# A helical minibinder against a Flavobacteriales nuclear pore complex subunit

The chemical problem at this site was to cover exposed hydrophobic side chains while accommodating the carboxylates around them. The target was a Flavobacteriales protein annotated as a nuclear pore complex subunit, possibly a single domain of it, and the binder was a 64-residue helical miniprotein. All structures and outcomes here were computed, and none was measured.

Target sequence: MENINYLATEKTPEVNFDFQKGEFLVRGISIPENTVDFYHGLIFALREYAKDPQPNSILRIGLEYFNTSTSVIILKILNALEMAETSKVEVIWYYEEDDIEMEEVGLDFKEMTSVSFNLHPVEDLYAV

Starting binder: ETIEELIEEYLEELEELAEEHDMSEEEYAEGKELMLYLVRRNGDPSSVETIKQFLERIFRFTRR

The predicted pose of the binder on its target:
């Protein structure tokens, strides 16, 4: 599978999917004008990856902000990684140390997935 | 008893939340999409309160 690399914009996150390493990053702001248009290819690629994944997979999510429609996307991404049954999957939810609301939302997502999901406070989302 | 009956229960909760927070039509439509996804994935009567709490948190979070 070819790697996917998107630069961040004002409304969409940076995305780096390295399928050879099993390393995935979504970072920045997610308020896309058309959520399906932005994310459908990414979700499709993760579902394909899950059919023959690397032995270890890690997804790093570091969002400053996201809209309600991105919530569904996050759940679909988590669901895709749940399908990677032959991989040791870890999700790291990064949040800025003083962003209590982002921490609480991360705890909610953690309860809604069976994959290993760990919350990690940071000073700067863009330094991880 | 059924996913349809569970969906109706959740729609009633969403309507109450929408009224409480004076949701716009767009906010309601997005919340409904999230609710329907959660019910289909976690459609278990014991999950009703958890799903409701999540919807409310997401709504408050997106309005911050």
């Amino acid at each position: 599978m070819e790697n996917i690399n998107y630069l961040a914009t004002e409304k969409t996150p940076e995305v780096n999917f390295d399928f050879q390493k099993g390393e995935f990053l979504v970072r920045g702001i997610s308020i896309p004008e058309n959520t399906v248009d932005f994310y459908h290819g990414l979700i499709f690629a993760l579902r394909e990856y899950a059919k023959d994944p690397q032995p270890n997979s890690i997804l790093r999510i570091g969002l400053e902000y996201f809209n309600t429609s991105t919530s569904v996307i996050i759940l679909k991404i988590l669901n895709a990684l749940e399908m990677a049954e032959t991989s040791k999957v870890e999700v790291i939810w990064y949040y800025e140390e003083d962003d209590i609301e982002m921490e609480e939302v991360g705890l909610d997502f953690k309860e809604m997935t069976s994959v290993s999901f760990n919350l990690h406070p940071v000073e700067d989302l863009y330094a991880v | 008893e059924t996913i349809e009956e569970l969906i109706e229960e959740y729609l009633e909760e969403l309507e109450e939340l929408a009224e409480e927070h004076d949701m716009s039509e767009e906010e309601y439509a997005e919340g409904k999409e999230l609710m329907l996804y959660l019910v289909r994935r976690n459609g278990d009567p014991s999950s009703v309160e958890t799903i409701k709490q999540f919807l409310e948190r997401i709504f408050r979070f997106t309005r911050r």

In the starting model, the binder's helix 2 laid L34, Y37 and L38 along the target's S71, V72, L75, K76 and M112. Helix 3 set F54, I58 and F61 against a patch that included the target's F66, M102, V105 and F109, while the binder's R41, R57 and R64 met the acidic rim. Each step was built on, and compared with, the best design up to that point, the parent sequence.

## Helix 2 and the C-terminal end

In step 1, adding E30A/R64M to the binder was predicted to weaken binding. The binder's R64 had formed salt bridges with the target's D99 and E101 and a hydrogen bond to the backbone of its E64. Methionine kept only the packing on E101, while A30 lay against the target's T68 and S69. Losing the charge pairing was a plausible cost, though neither change was tried alone.

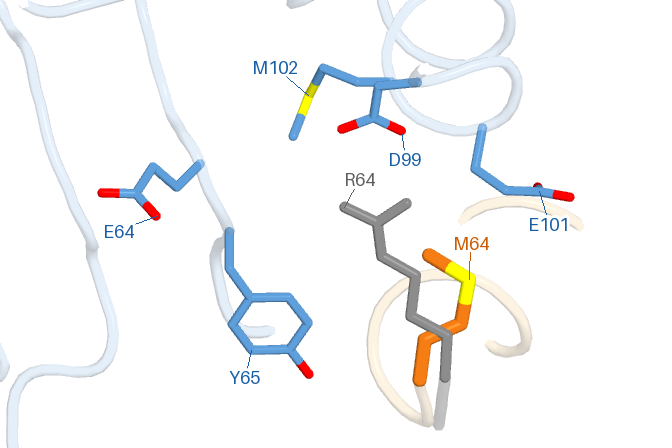
R64M near the target's E64, D99 and E101, with the old side chain gray, the new one orange and target residues blue. Each close-up shows one of several predicted models, with close polar atoms joined by dashes; the description keeps to bonds found in a majority of the models.

As for E30R/F61M, step 2, the binder ended up binding better in the model. R30 lay on the target's T68 as the glutamate had, and the binder's L34 now reached T68 too. M61 kept the target's F66 and M102, gave up E101 and V105, and picked up Y65. A positive charge may have suited this acidic target, and a flexible methionine may have settled more easily than a ring, but the credit could not be divided. This variant became the parent sequence.

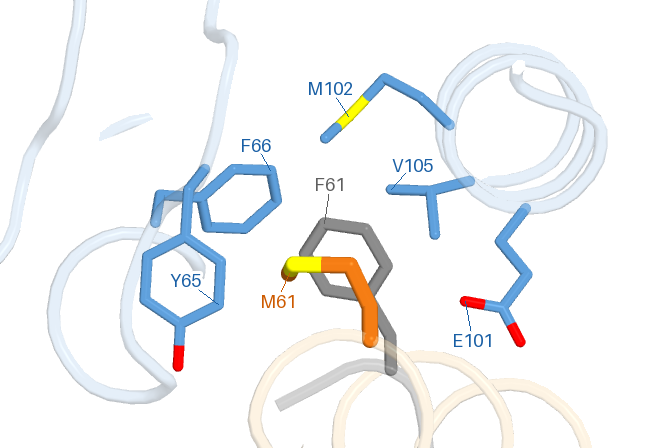
F61M among the target's Y65, F66, E101, M102 and V105.

In step 3, variant Y37H was modelled as a severely compromised binder. The tyrosine had spanned the target's V72, L75 and K76. Histidine held on to L75 alone among these, and found a hydrogen bond to the target's N79. That bond apparently could not repay the nonpolar surface left uncovered by a smaller, more polar ring.

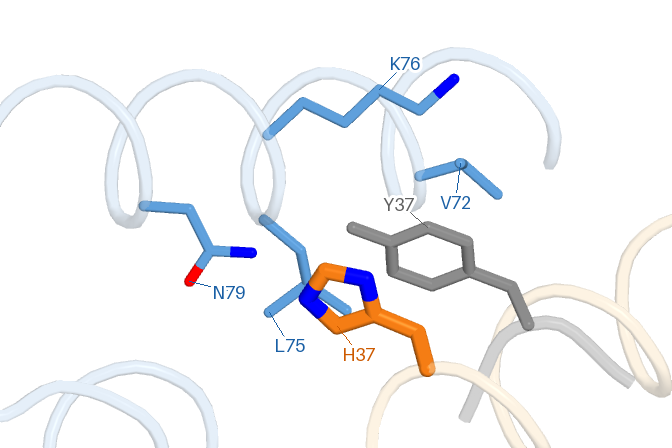
Y37H beside the target's V72, L75, K76 and N79.

Step 4, R30S/E33D, was computed to give weaker binding. Serine touched the target's T68 and S69, but the binder's L34 slipped off T68. Position 33 stayed marginal, grazing the target's V72 instead of S69. Position 30 was the likelier culprit, since it had been the closer contact.

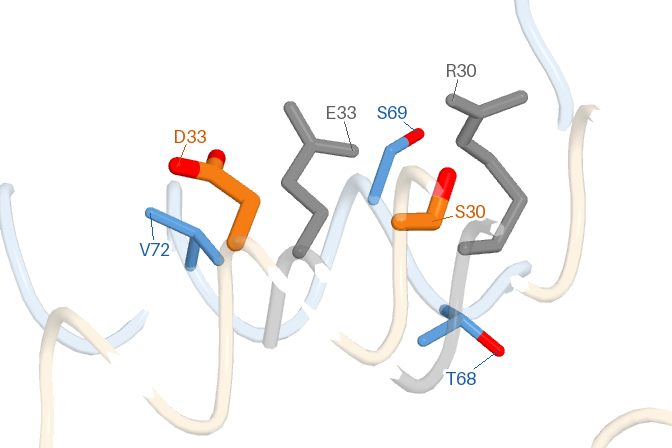
R30S/E33D with the target's T68, S69 and V72.

## The F66 patch and the surface around T68

Step 5 tried M61Y, and predicted binding dropped sharply. Methionine had rested on the target's Y65, F66 and M102, whereas with tyrosine the binder could not be placed reliably. Phenylalanine had fitted here in the starting design, so an aromatic ring alone was an unlikely explanation. The added hydroxyl may have lacked room or a partner.

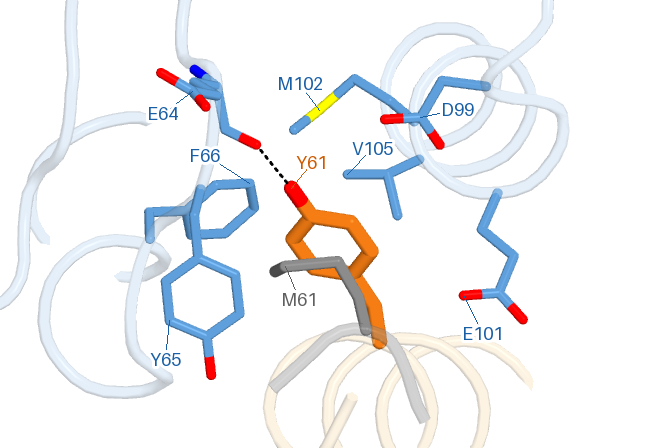
M61Y near the target's Y65, F66, E101 and M102.

Introducing R30M in step 6 was expected to make binding much weaker. Methionine packed on the target's T68 and S69, while the binder's L34 lost T68 and its Y37 lost V72. New hydrogen bonds from the binder's Y37 and T62 did not compensate. A long side chain was evidently insufficient, which suggested that arginine's charged tip mattered, although it had no salt bridge to show for it.

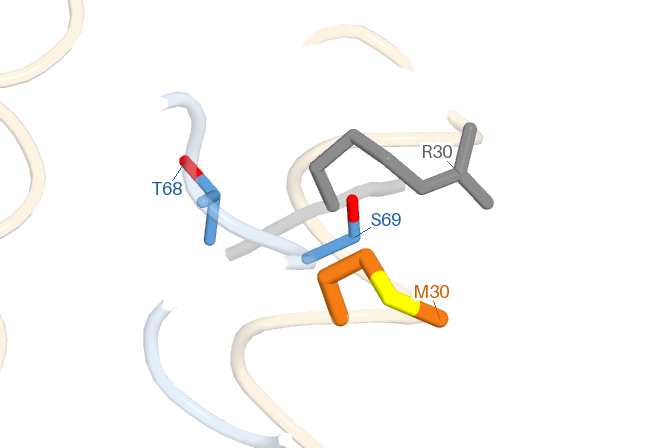
R30M against the target's T68 and S69.

With E33W/R60Q, step 7, the modelled binder bound far worse, and no dependable complex emerged. Both original residues had been peripheral, E33 brushing the target's S69 and R60 its E101. Tryptophan may have crowded the edge, or removing a positive charge near E101 may have hurt, but such faint contacts did not explain so large an effect.

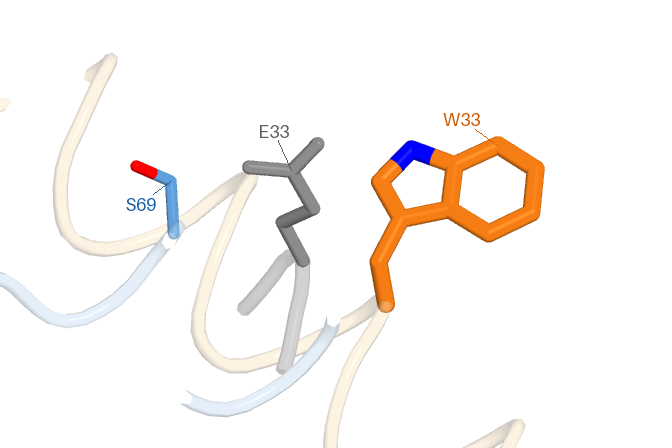
E33W next to the target's S69.

Variant Y37E/M61Y, in step 8, behaved as a badly impaired binder in the prediction, with no settled binding mode. Glutamate brought a carboxylate to the position that had covered the target's V72 and L75, probably a poor match despite the nearby K76. M61Y had been enough to unseat the binder by itself, however, so the glutamate's share was unknown.

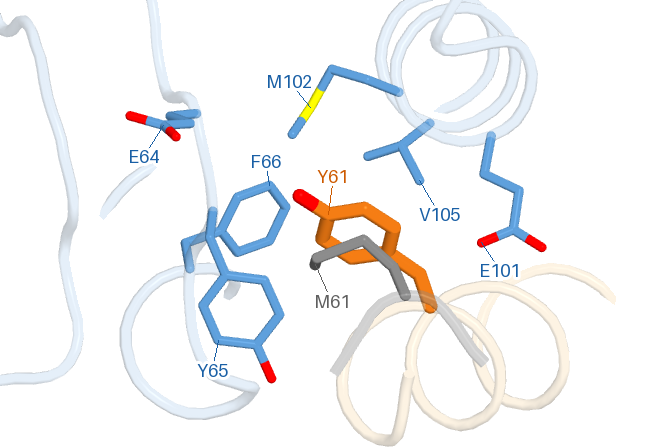
M61Y with the target's Y65, F66, M102 and V105.

## Packing along helices 2 and 3

For Y37W/I58T, step 9, the calculation gave much weaker binding. Tryptophan retained the target's L75 and K76 but missed V72. Threonine kept the target's T68 and lost F66 and V105, the hydrophobic partners of isoleucine. The binder's R41 also lost its hydrogen bond to the target's M112 backbone. Both changes reduced nonpolar coverage, so either could have been responsible.

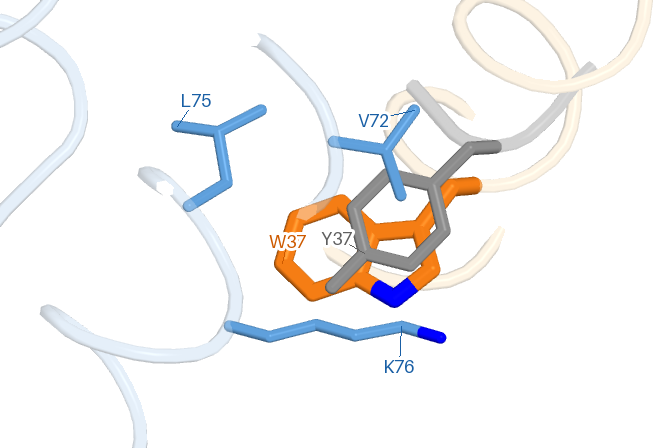
Y37W over the target's V72, L75 and K76.

Step 10 tried T62Y, and binding fell steeply according to the model. The backbone hydrogen bond to the target's Y65 and the packing on N67 both survived. The new ring also leaned on Y65, while the binder's M61 lost touch with it. Tyrosine may have crowded its neighbor, though this small exchange hardly accounted for the size of the drop.

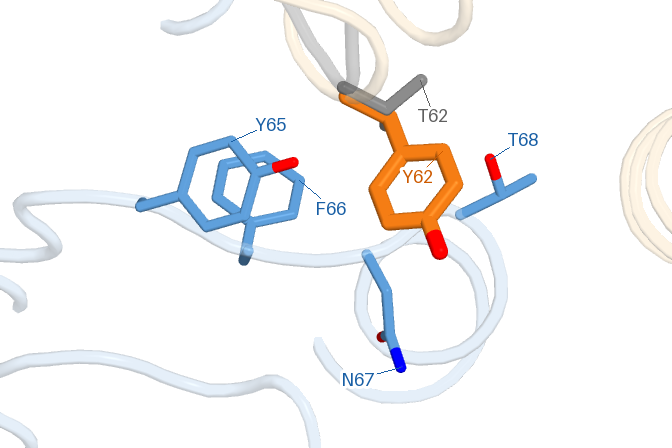
T62Y beside the target's Y65, F66, N67 and T68.

Putting L34H into the binder in step 11 was predicted to loosen binding greatly. Leucine had packed on the target's T68 and S71. Histidine left T68, packed on S71 and V72, and hydrogen-bonded to S71. As at position 37, a new hydrogen bond came with a worse outcome, perhaps because burying a polar imidazole cost more than the bond returned.

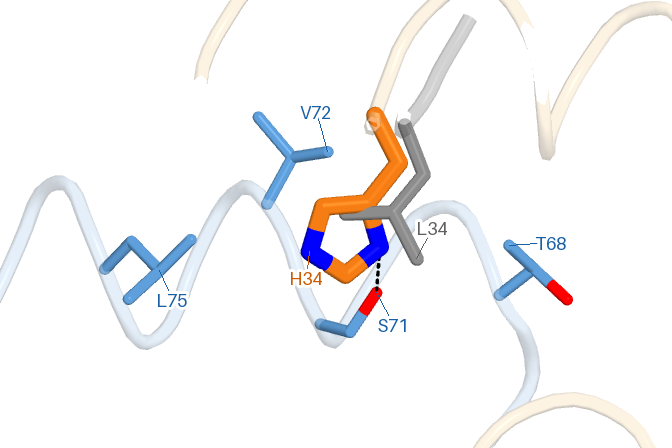
L34H among the target's T68, S71, V72 and L75.

As for E33R/F54I, step 12, predicted binding ended up far worse, and the binder's position became uncertain. F54 had covered the target's D108, F109 and M112, whereas E33 had only skimmed S69. A shorter, β-branched isoleucine probably could not fill in for the ring, but a contribution from the charge reversal could not be excluded.

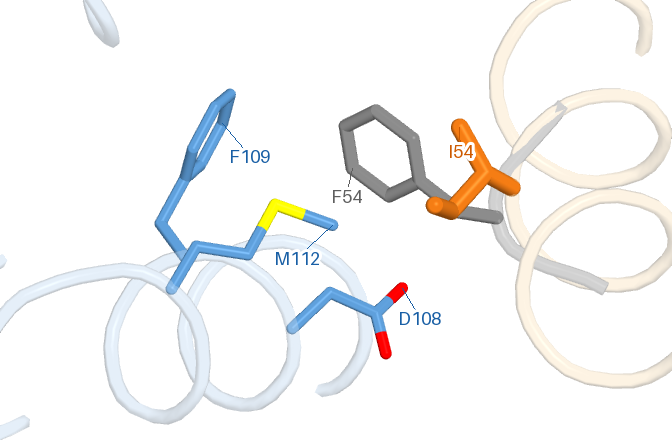
F54I near the target's D108, F109 and M112, with the variant laid onto the earlier design's pose.

## The connecting loop and helix 3

In step 13, variant G43P came out of the prediction as an improved binder. Neither glycine nor proline made a persistent contact with the target from this loop between helices 2 and 3, so contacts offered no explanation. Proline restricts the backbone, and it may have helped hold the two helices in their binding arrangement. The parent sequence now carried E30R/G43P/F61M.

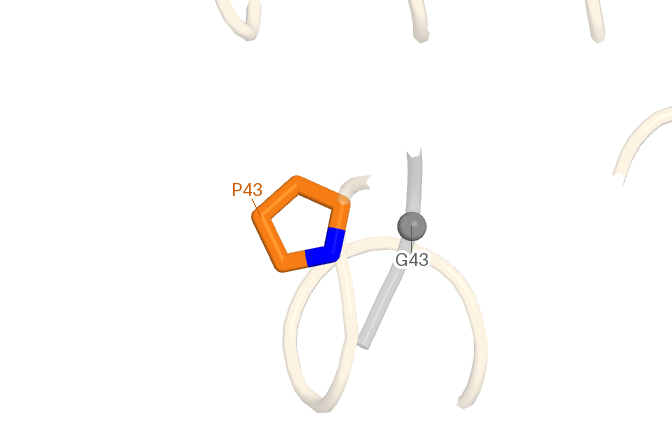
G43P, with no target residue close enough to be drawn.

Step 14, R57H/M61Y, was computed to bind far more weakly and yielded no trustworthy complex. R57 had packed on the target's E104 and formed a salt bridge with D108, which a shorter, mostly neutral histidine would struggle to reproduce. Its effect could not be separated from that of the tyrosine, which replaced the methionine lying on the target's F66 and M102.

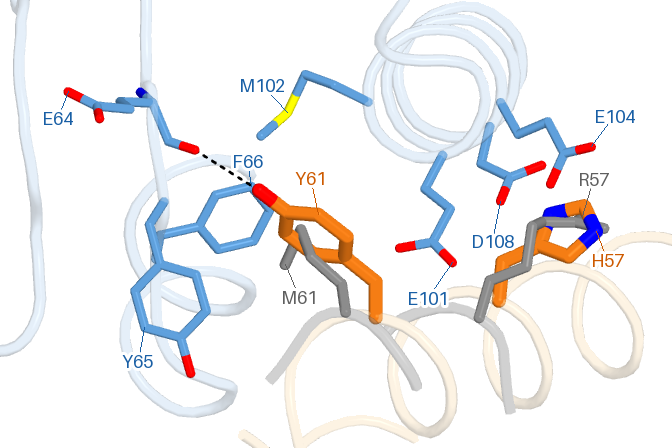
R57H/M61Y near the target's F66, M102, E104 and D108.

Step 15 tried M61Y alone on the new parent sequence, and modelled binding dropped heavily. Once more, methionine's packing on the target's F66 and M102 gave way to an unresolved complex. Proline in the loop had not made tyrosine acceptable, and the preceding result needed no contribution from R57H.

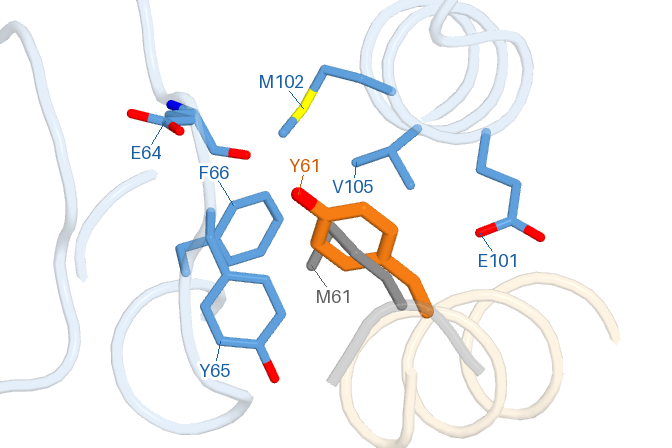
M61Y beside the target's F66, E101, M102 and V105.

## The T68 edge and the F109 patch

Adding G31H in step 16 was expected to leave binding about the same. Glycine had scarcely reached the target's T68, and histidine packed against it. There seemed to be room for a side chain at this edge but little to gain from one, and the change was not carried forward.

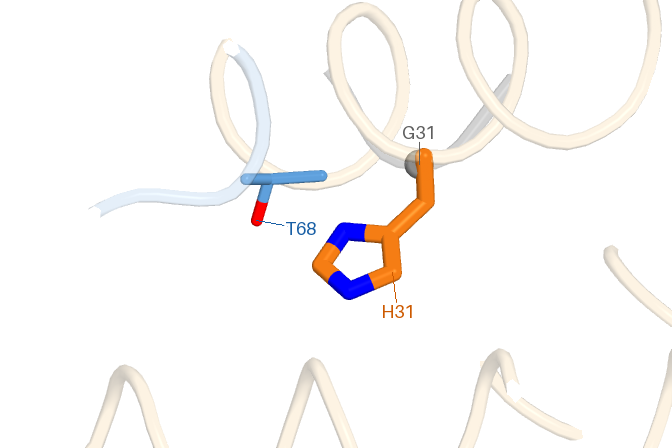
G31H next to the target's T68.

With R30S alone, step 17, the binder was predicted to bind worse. Serine again touched the target's T68 and S69, while the binder's L34 lost T68 and its Y37 lost V72, much as with methionine. A salt bridge between the binder's R41 and the target's E82 did not make up the difference. Arginine may have helped seat helix 2, and its removal could account for step 4 without invoking E33D.

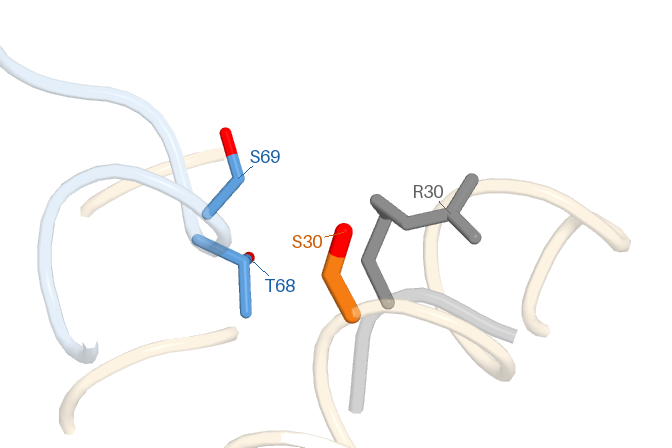
R30S against the target's T68 and S69.

In step 18, variant F54L/R64F was modelled as a greatly weakened binder with no reliable placement. It removed both the ring that had covered the target's F109 and M112 and the arginine that had paired with D99 and E101. Both positions had also been changed in earlier unfavorable pairs, but neither was ever isolated.

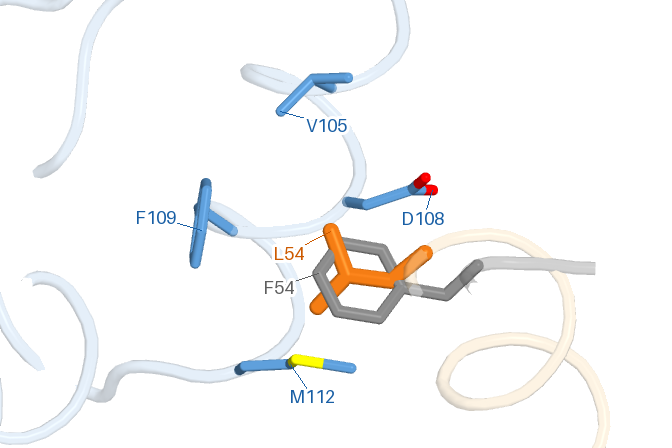
F54L near the target's V105, D108, F109 and M112.

## The interface as a whole

The best design was the step 13 sequence, carrying E30R/G43P/F61M. Its interface was modelled with confidence, and its predicted binding was far better than that of the starting binder.

Final binder: ETIEELIEEYLEELEELAEEHDMSEEEYARGKELMLYLVRRNPDPSSVETIKQFLERIFRMTRR

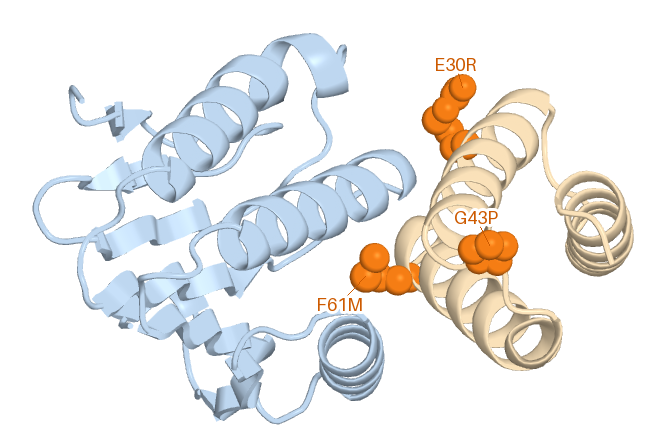
The whole final complex, with the target pale blue, the binder pale orange and the side chains that differ from the start as orange spheres.

The predictions favored a closely fitted hydrophobic center. On the binder's helix 2, that meant leucine at 34 against the target's T68, S71 and V72, and tyrosine at 37 across V72, L75 and K76. On helix 3, it meant methionine at 61 on the target's F66 and M102. The binder's F54, on the target's F109 and M112, and I58, on F66 and V105, also appeared worth keeping, though that evidence came from paired changes. The binder's L38 covered the target's L75 and M112 but was never varied.

Around that center, the favored design used arginines: R30 on the target's T68, R57 pairing with D108, R64 with D99 and E101, and R41 bonding to the M112 backbone. Of these, only R30 was tested alone. The models also preferred the compact threonine to tyrosine at binder position 62, and proline to glycine at 43, away from the target. They argued against histidine at 34 or 37, tyrosine at 61, and serine or methionine at 30, and more broadly against trading nonpolar packing for a new hydrogen bond.